# Redesigning a minibinder against a bacterial DUF86 protein

The target was a bacterial DUF86 domain-containing protein. Its site was largely helical, with nonpolar side chains bordered by charged ones.

Target sequence: MEEKKDFYKLVEEICIKDRRYKADAYEFVMQALHFTQGKLKKKAHLSGKELLLGIKDFAIEQYGPMSKTVLEHWGLTKTEDFGNIVFNMVGRKILSKTEEDSIADFKEVYAFQEAFGNVLRDVVIKEKI

Starting minibinder, 63 residues: QNKFSSRFIKFSLEELKEIFEPFYQEFLELKKQGVLESEKEVEEIFNIPKDRFLKKLKKREQQ

This is the structural model for those sequences.
């Protein structure tokens, strides 16, 4: 409880200085990180690509065909935005990074329209095969 | 926990309209194309409760 209050306070401070993303986006990425670590059974550091692929799966699990519009509502439109979220949290010591971690690892990994834009169609077509 | 509707409970009604509008338009387009025939198919695929969210979107169409 107190740790979550500290997290939310730090995120509020981030959002004051960086107005691109809502506070919910930060909580979402933290949840996606834990989801991905659990799925991969990996307590160690996740690579940017591992996190981004886990975010794709987590968003679809949580929000289904509304995943794209939920992310866009929070200000997220491209994979680099998740990198900005991560590095904002590193800057407030919510997360840590290795020397090998770079924002470049988050650039152009997938297009949101490709990852989230056809969730309903993809599932419907797959079931009719 | 399979709580699809509970994941949206934190959003206001105005936010839900914005979040669901493109989904509703995609649903109508898939019906128009013959790819998706009914709301029941969507409910079964995504385990979506028929109650609040889809009924609210349908009421909006009728208005």
């Amino acid at each position: 409880m107190e740790e979550k209050k500290d997290f939310y306070k730090l995120v509020e401070e981030i959002c004051i200085k960086d107005r691109r993303y809502k506070a919910d986006a930060y909580e979402f990425v933290m949840q996606a990180l834990h989801f991905t670590q659990g799925k991969l059974k990996k307590k160690a550091h996740l690579s940017g690509k591992e996190l981004l692929l886990g975010i794709k799966d987590f968003a679809i699990e949580q929000y289904g065909p509304m995943s794209k519009t939920v992310l866009e509502h929070w200000g997220l439109t491209k994979t680099e935005d998740f990198g900005n979220i991560v590095f904002n949290m590193v800057g407030r010591k919510i997360l840590s990074k290795t020397e090998e971690d770079s924002i470049a690892d988050f650039k152009e990994v997938y297009a949101f329209q490709e990852a989230f834009g056809n969730v309903l169609r993809d599932v419907v077509i797959k079931e009719k095969i | 926990q399979n709580k699809f509707s509970s994941r949206f409970i934190k959003f206001s009604l105005e936010e839900l309209k914005e979040i669901f509008e493109p989904f509703y338009q995609e649903f109508l387009e898939l019906k128009k194309q013959g790819v998706l025939e009914s709301e029941k198919e969507v409910e079964e695929i995504f385990n979506i409760p028929k109650d609040r969210f889809l009924k609210k979107l349908k009421k909006r169409e009728q208005q």

All structures and effects on binding described here came from prediction, not from experiment.

Initially, the binder's N-terminal loop lay against target Q62, Y63, M66, H73 and W74. Its first helix ran from target H73 past M66 to L120, and its second reached target V123 to K128. Substitution positions always refer to the binder.

## Candidate 1

F to L at position 11, I to Y at position 19 and E to H at position 26 were together predicted to be deleterious. Binder F11 had contacted target H73 and W74, I19 target M66, V70 and H73, and E26 target L120. The candidate could not be placed reliably, leaving its contacts unknown.

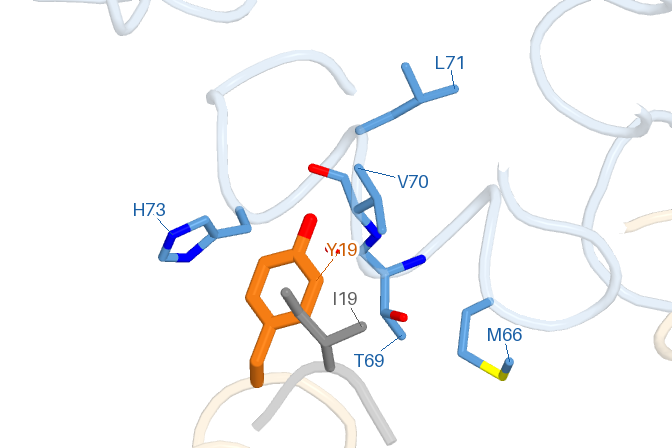
I to Y at position 19, overlaid on the earlier pose, with the old side chain gray, the new orange, and target M66, T69, V70, L71 and H73 blue. The close-ups each come from a single predicted structure, whose polar contacts are dashed; the text follows the consensus of the predictions, so the two can differ.

## Candidate 2

For F to Y at position 8, I to Y at position 19 and V to M at position 42, the predicted effect was negative. Binder F8 had rested on target Y63 and M66, and V42 on target L120. Placement was again uncertain, casting suspicion on the recurring, bulky tyrosine at 19.

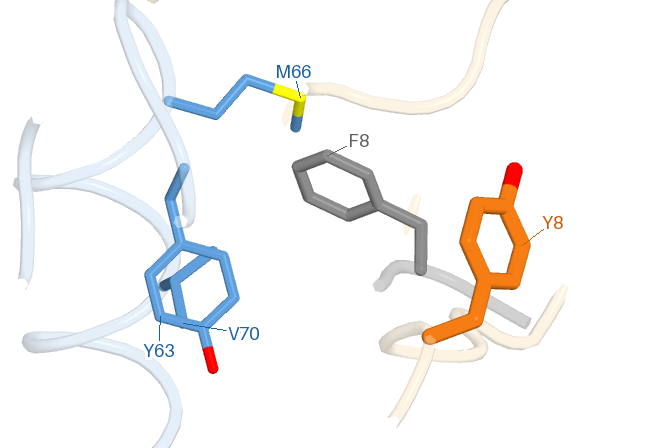
F to Y at position 8, beside target Y63, M66 and V70.

## Candidate 3

K to F at position 3 with I to M at position 45 was predicted to be neutral. Binder F3 gained contact with target Y63, and M45 kept isoleucine's partners, target V123, V124 and E127, but binder I19 lost target H73. The start remained the running best.

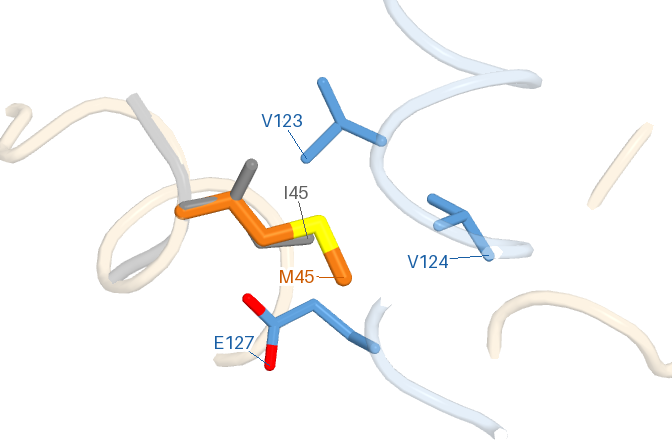
I to M at position 45, with target V123, V124 and E127.

## Candidate 4

I to L at position 19 plus I to M at position 45 was expected to reduce affinity. No dependable binding arrangement emerged. Since methionine had been tolerated in candidate 3, leucine was the likelier cause, perhaps fitting poorly against target M66 and V70.

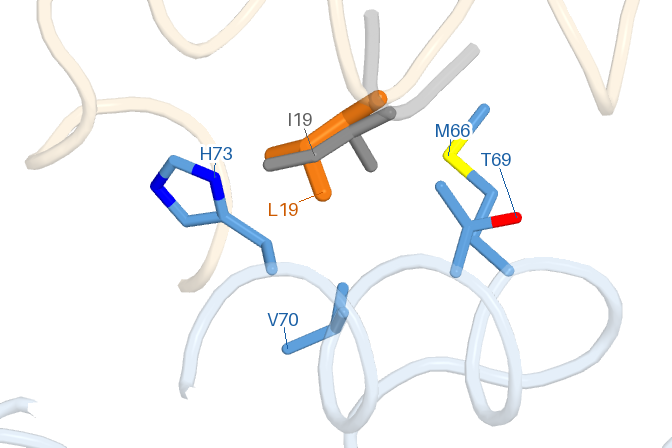
I to L at position 19, near target M66, T69, V70 and H73.

## Candidate 5

K to F at position 3, S to G at position 6 and R to F at position 7 were predicted to be harmless, but were not kept. Binder position 7 gave up its hydrogen bond to target Q62. Both new rings met target Y63 and M66 while binder F8 lost them, suggesting a mere exchange of hydrophobic contacts.

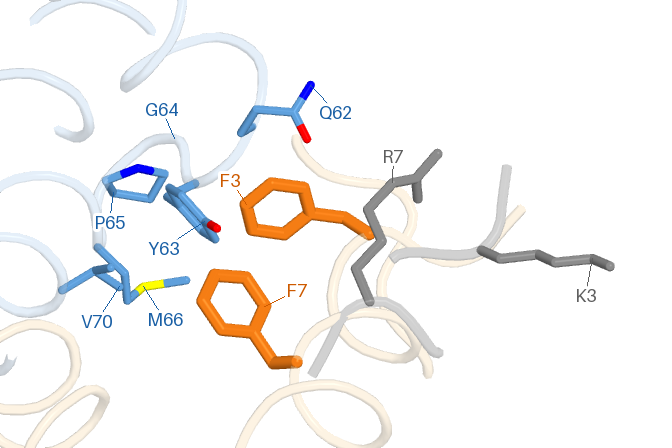
R to F at position 7 and K to F at position 3, with the old binder overlaid on the new pose, near target Q62 to M66.

## Candidate 6

The combination of F to A at position 8, F to L at position 11 and L to Q at position 30 was predicted to be harmful. Its placement was unresolved. It removed the rings facing target Y63 and W74 and made a neighbor of target L120 polar, plausibly weakening hydrophobic packing.

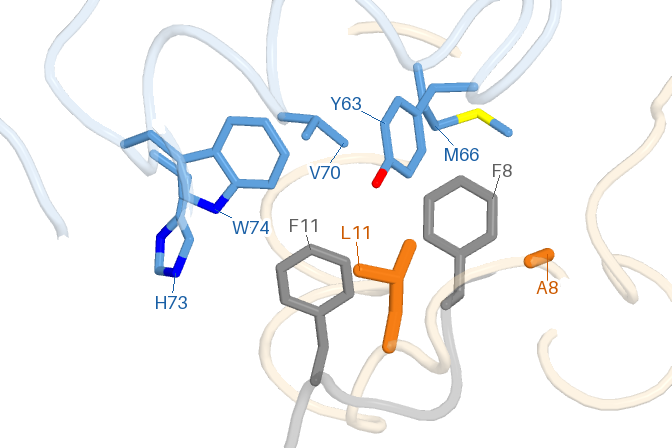
F to A at position 8 and F to L at position 11, overlaid on the earlier pose, with target Y63, M66, H73 and W74.

## Candidate 7

I to L at position 19, P to A at position 22 and E to N at position 26 had a negative predicted effect. Binder I19 and P22 had both engaged target T69, and E26 target L120. Without a trustworthy complex, the cause stayed unclear.

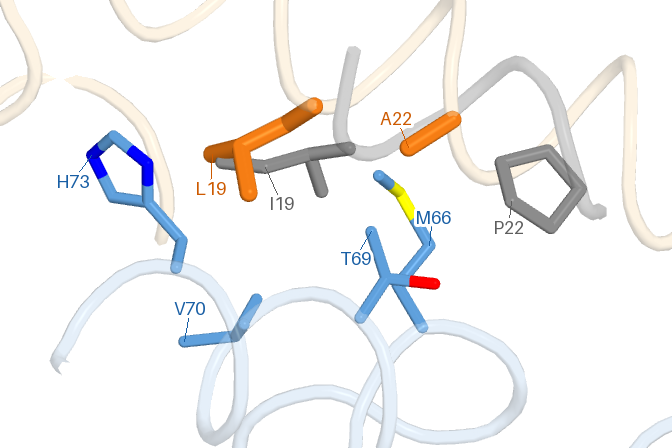
I to L at position 19 and P to A at position 22, with target M66, T69, V70 and H73.

## Candidate 8

R to I at position 7, I to Q at position 19 and E to N at position 26 were expected to reduce affinity. The binder's position was uncertain, though polar glutamine may have been a poor partner for target M66 and V70.

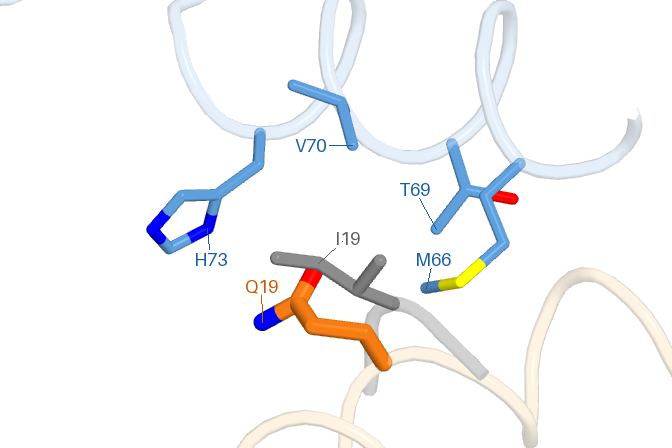
I to Q at position 19, beside target M66, T69, V70 and H73.

## Candidate 9

R to F at position 7, F to P at position 8 and P to V at position 22 were expected to enhance affinity greatly, giving a new running best.

The pose shifted. Binder position 7 traded its hydrogen bond with target Q62 for a backbone one with target Q31, and position 8 left target Y63 and M66. Binder I9 now nestled against target D24, E27 and F28, while V22 kept target T69. Binder I19 lost target M66 and T69, and F11 lost target H73. Proline may have redirected the loop, and removing one at 22 may have steadied the helix, but neither change was isolated.

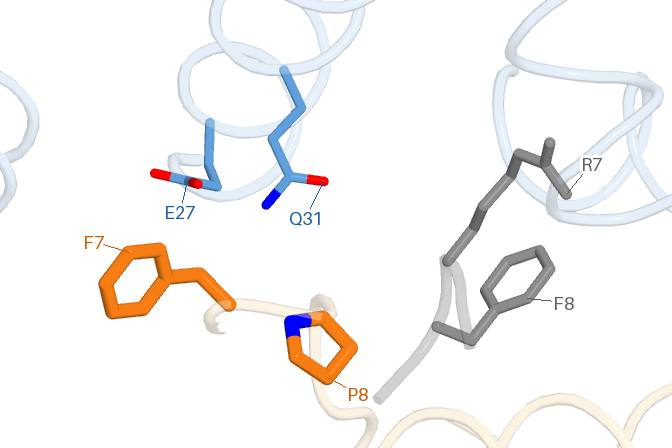
R to F at position 7 and F to P at position 8, with the old binder overlaid on the new pose, near target E27 and Q31.

## Candidate 10

I to M at position 45, P to I at position 49 and R to L at position 60 were predicted to be beneficial, and all were carried forward. Where binder P49 had only grazed the target, I49 sat against target P65 and V123. Binder M45 retained target V124 and E127, and L60 stayed on target Q62 without arginine's hydrogen bonds. Fuller nonpolar packing and the removal of a helical proline were plausible reasons.

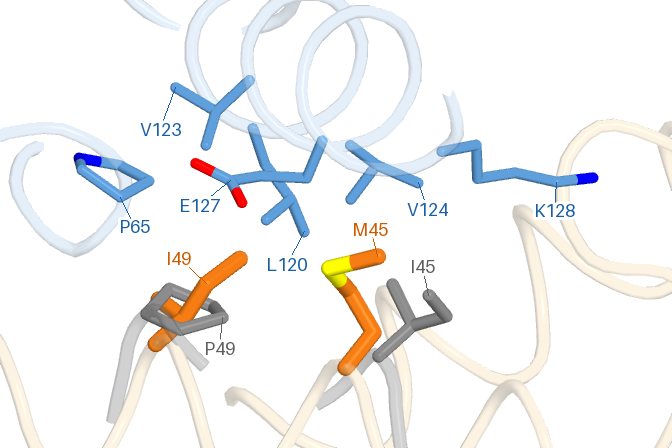
I to M at position 45 and P to I at position 49, with target P65, V123, V124 and E127.

## Candidate 11

With F to E at position 7, L to V at position 30 and R to S at position 52, the predicted effect was strongly negative. Binder E7 kept the backbone bond to target Q31 but lost target K4 and E27. The shorter V30 reached target L120 but no longer R121 or V124, and binder S52 forfeited the salt bridge to target E127. Any of these losses could have mattered.

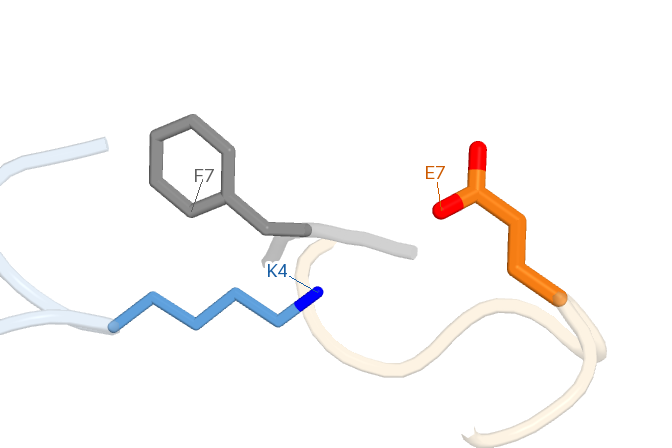
F to E at position 7, with the old binder overlaid on the new pose, near target K4.

## Candidate 12

F to H at position 4 and I to A at position 49 left predicted affinity about level and were not adopted. Binder position 4 moved from target D6, F7 and I94 to M30, and alanine lost target P65 and V123. This suggested that isoleucine's packing was dispensable, although binder I19 regaining target M66 may have compensated.

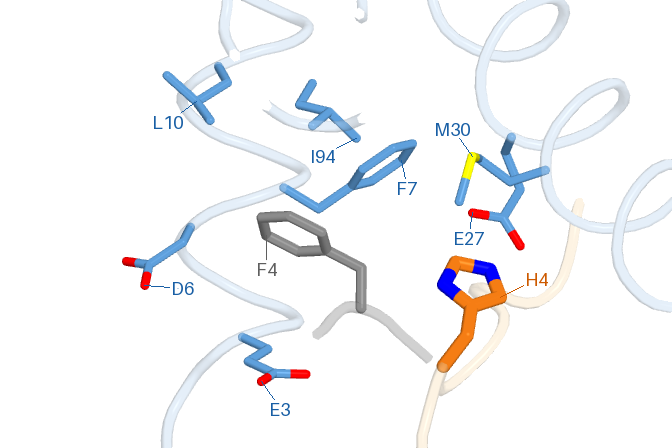
F to H at position 4, among target residues including D6, F7, M30 and I94.

## Candidate 13

I to V at position 19 and E to Q at position 26 were predicted to be neutral, so the running best stood. Binder V19 kept target H73 and added M66, while Q26 preserved the hydrogen bond to target T69. Valine's isoleucine-like branching may have suited this spot, though the other replacements had been tried before the pose shifted.

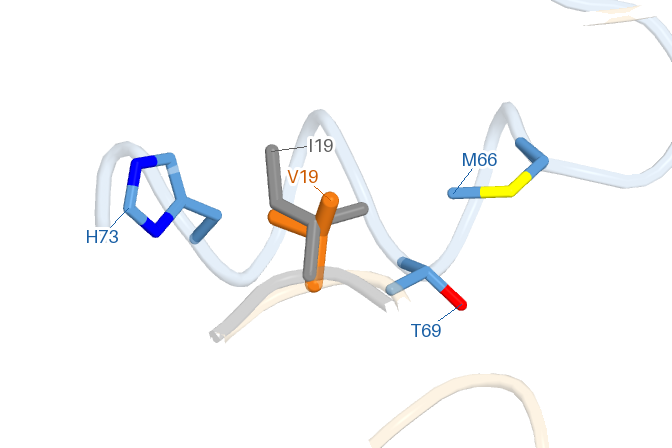
I to V at position 19, with target M66, T69 and H73.

## Candidate 14

F to I at position 23, R to Y at position 52 and L to K at position 60 were expected to reduce affinity sharply. Binder I23 held target M66 and T69 but lost P65 and L120. Tyrosine swapped the salt bridge with target E127 for contact with P65, and lysine only brushed target E61 and Q62. As in candidate 11, a large predicted drop accompanied the loss of binder R52, implicating it without proof.

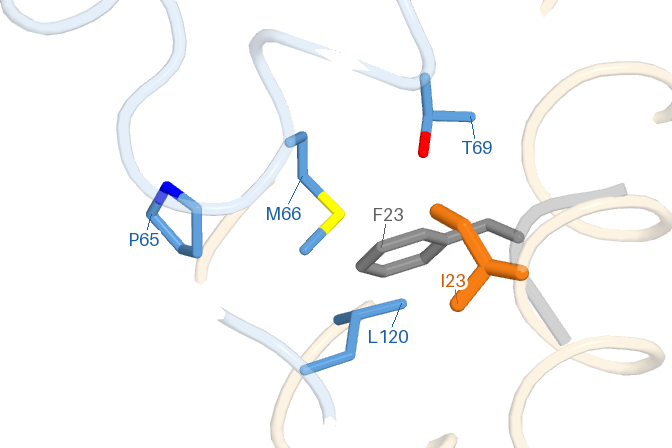
F to I at position 23, with target P65, M66, T69 and L120.

## Candidate 15

E to S at position 18 with L to Y at position 30 was predicted to be harmless, and was set aside. Binder E18 had hardly engaged target H73, and serine made no lasting contact. Tyrosine kept leucine's partners, target L120, R121 and V124, and hydrogen-bonded to the R121 backbone, so a larger residue apparently fit without adding benefit.

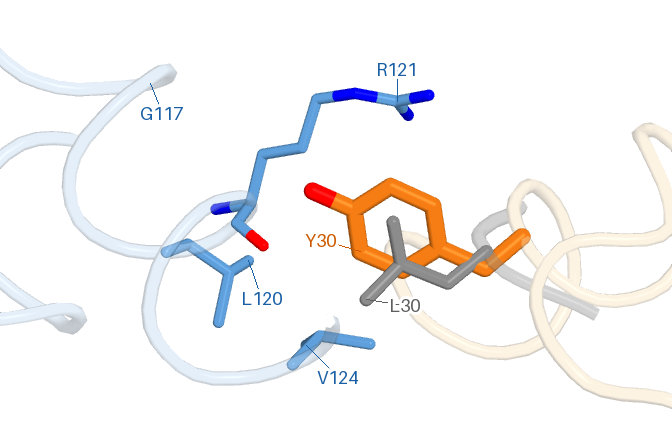
L to Y at position 30, beside target G117, L120, R121 and V124.

## Candidate 16

For F to L at position 7 and P to V at position 8, the predicted effect was neutral, and neither was retained. Binder L7 exchanged target K4 for target F7 and Y8 but kept the backbone bond to target Q31, while position 8 stayed peripheral. Neither the ring nor the proline seemed essential.

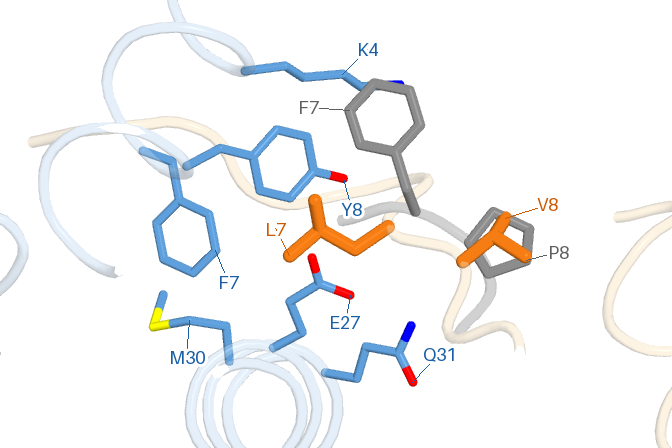
F to L at position 7 and P to V at position 8, with target K4, F7, Y8, E27 and Q31.

## Candidate 17

S to G at position 6 and F to L at position 27 were predicted to be helpful, and both were kept. Glycine lost serine's contact with target Q31, and leucine met target L120 as phenylalanine had. Elsewhere, binder E37 gained a salt bridge to target K128 and I49 reached target M66, while binder F4 and F23 lost contacts and E26 neared the like-charged target E72. These mixed changes did not clearly explain the gain.

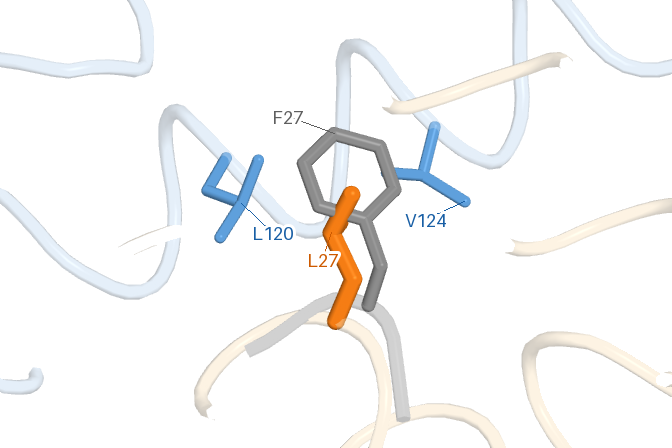
F to L at position 27, with target L120 and V124.

## The overall best

Candidate 17, which inherited the substitutions of candidates 9 and 10, was the overall best. Its interface was modelled with confidence, and it was predicted to bind far better than the start.

Final sequence: QNKFSGFPIKFSLEELKEIFEVFYQELLELKKQGVLESEKEVEEMFNIIKDRFLKKLKKLEQQ

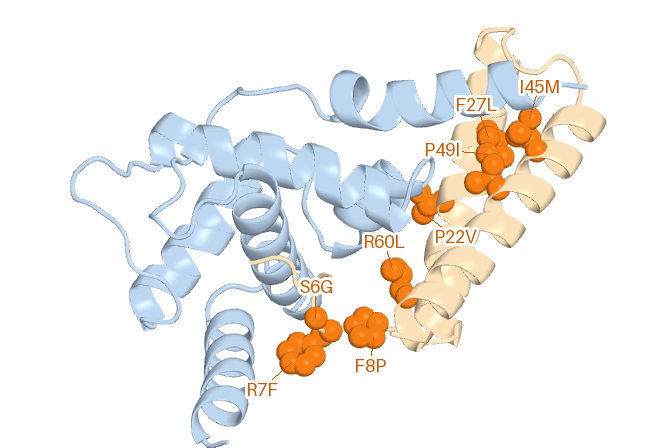
The final complex, with the target pale blue, the binder pale orange and side chains that differ from the start as orange spheres.

## What the target wanted

The predictions favored a broad hydrophobic face. Binder aromatics F11, F20, F23 and F53 covered target Y63, M66, V70 and W74, with binder I9 beside target F28. Nonpolar side chains at binder positions 27, 30, 36 and 45 covered target L120 and V124.

Around that face, they favored complementary charges: binder R52 against target E127, binder K56 against target E61, and binder E37 and E41 against target K128. Hydrogen bonds joined binder E15 to target H73, binder position 26 to target T69, and the backbone of binder position 7, as phenylalanine or leucine, to target Q31.

The predictions leaned against tyrosine, leucine or glutamine at position 19, prolines at helical positions 22 and 49, glutamate at 7, smaller side chains at 23 or 30, and replacing binder R52. Because substitutions always came in groups, each of these preferences remained an inference.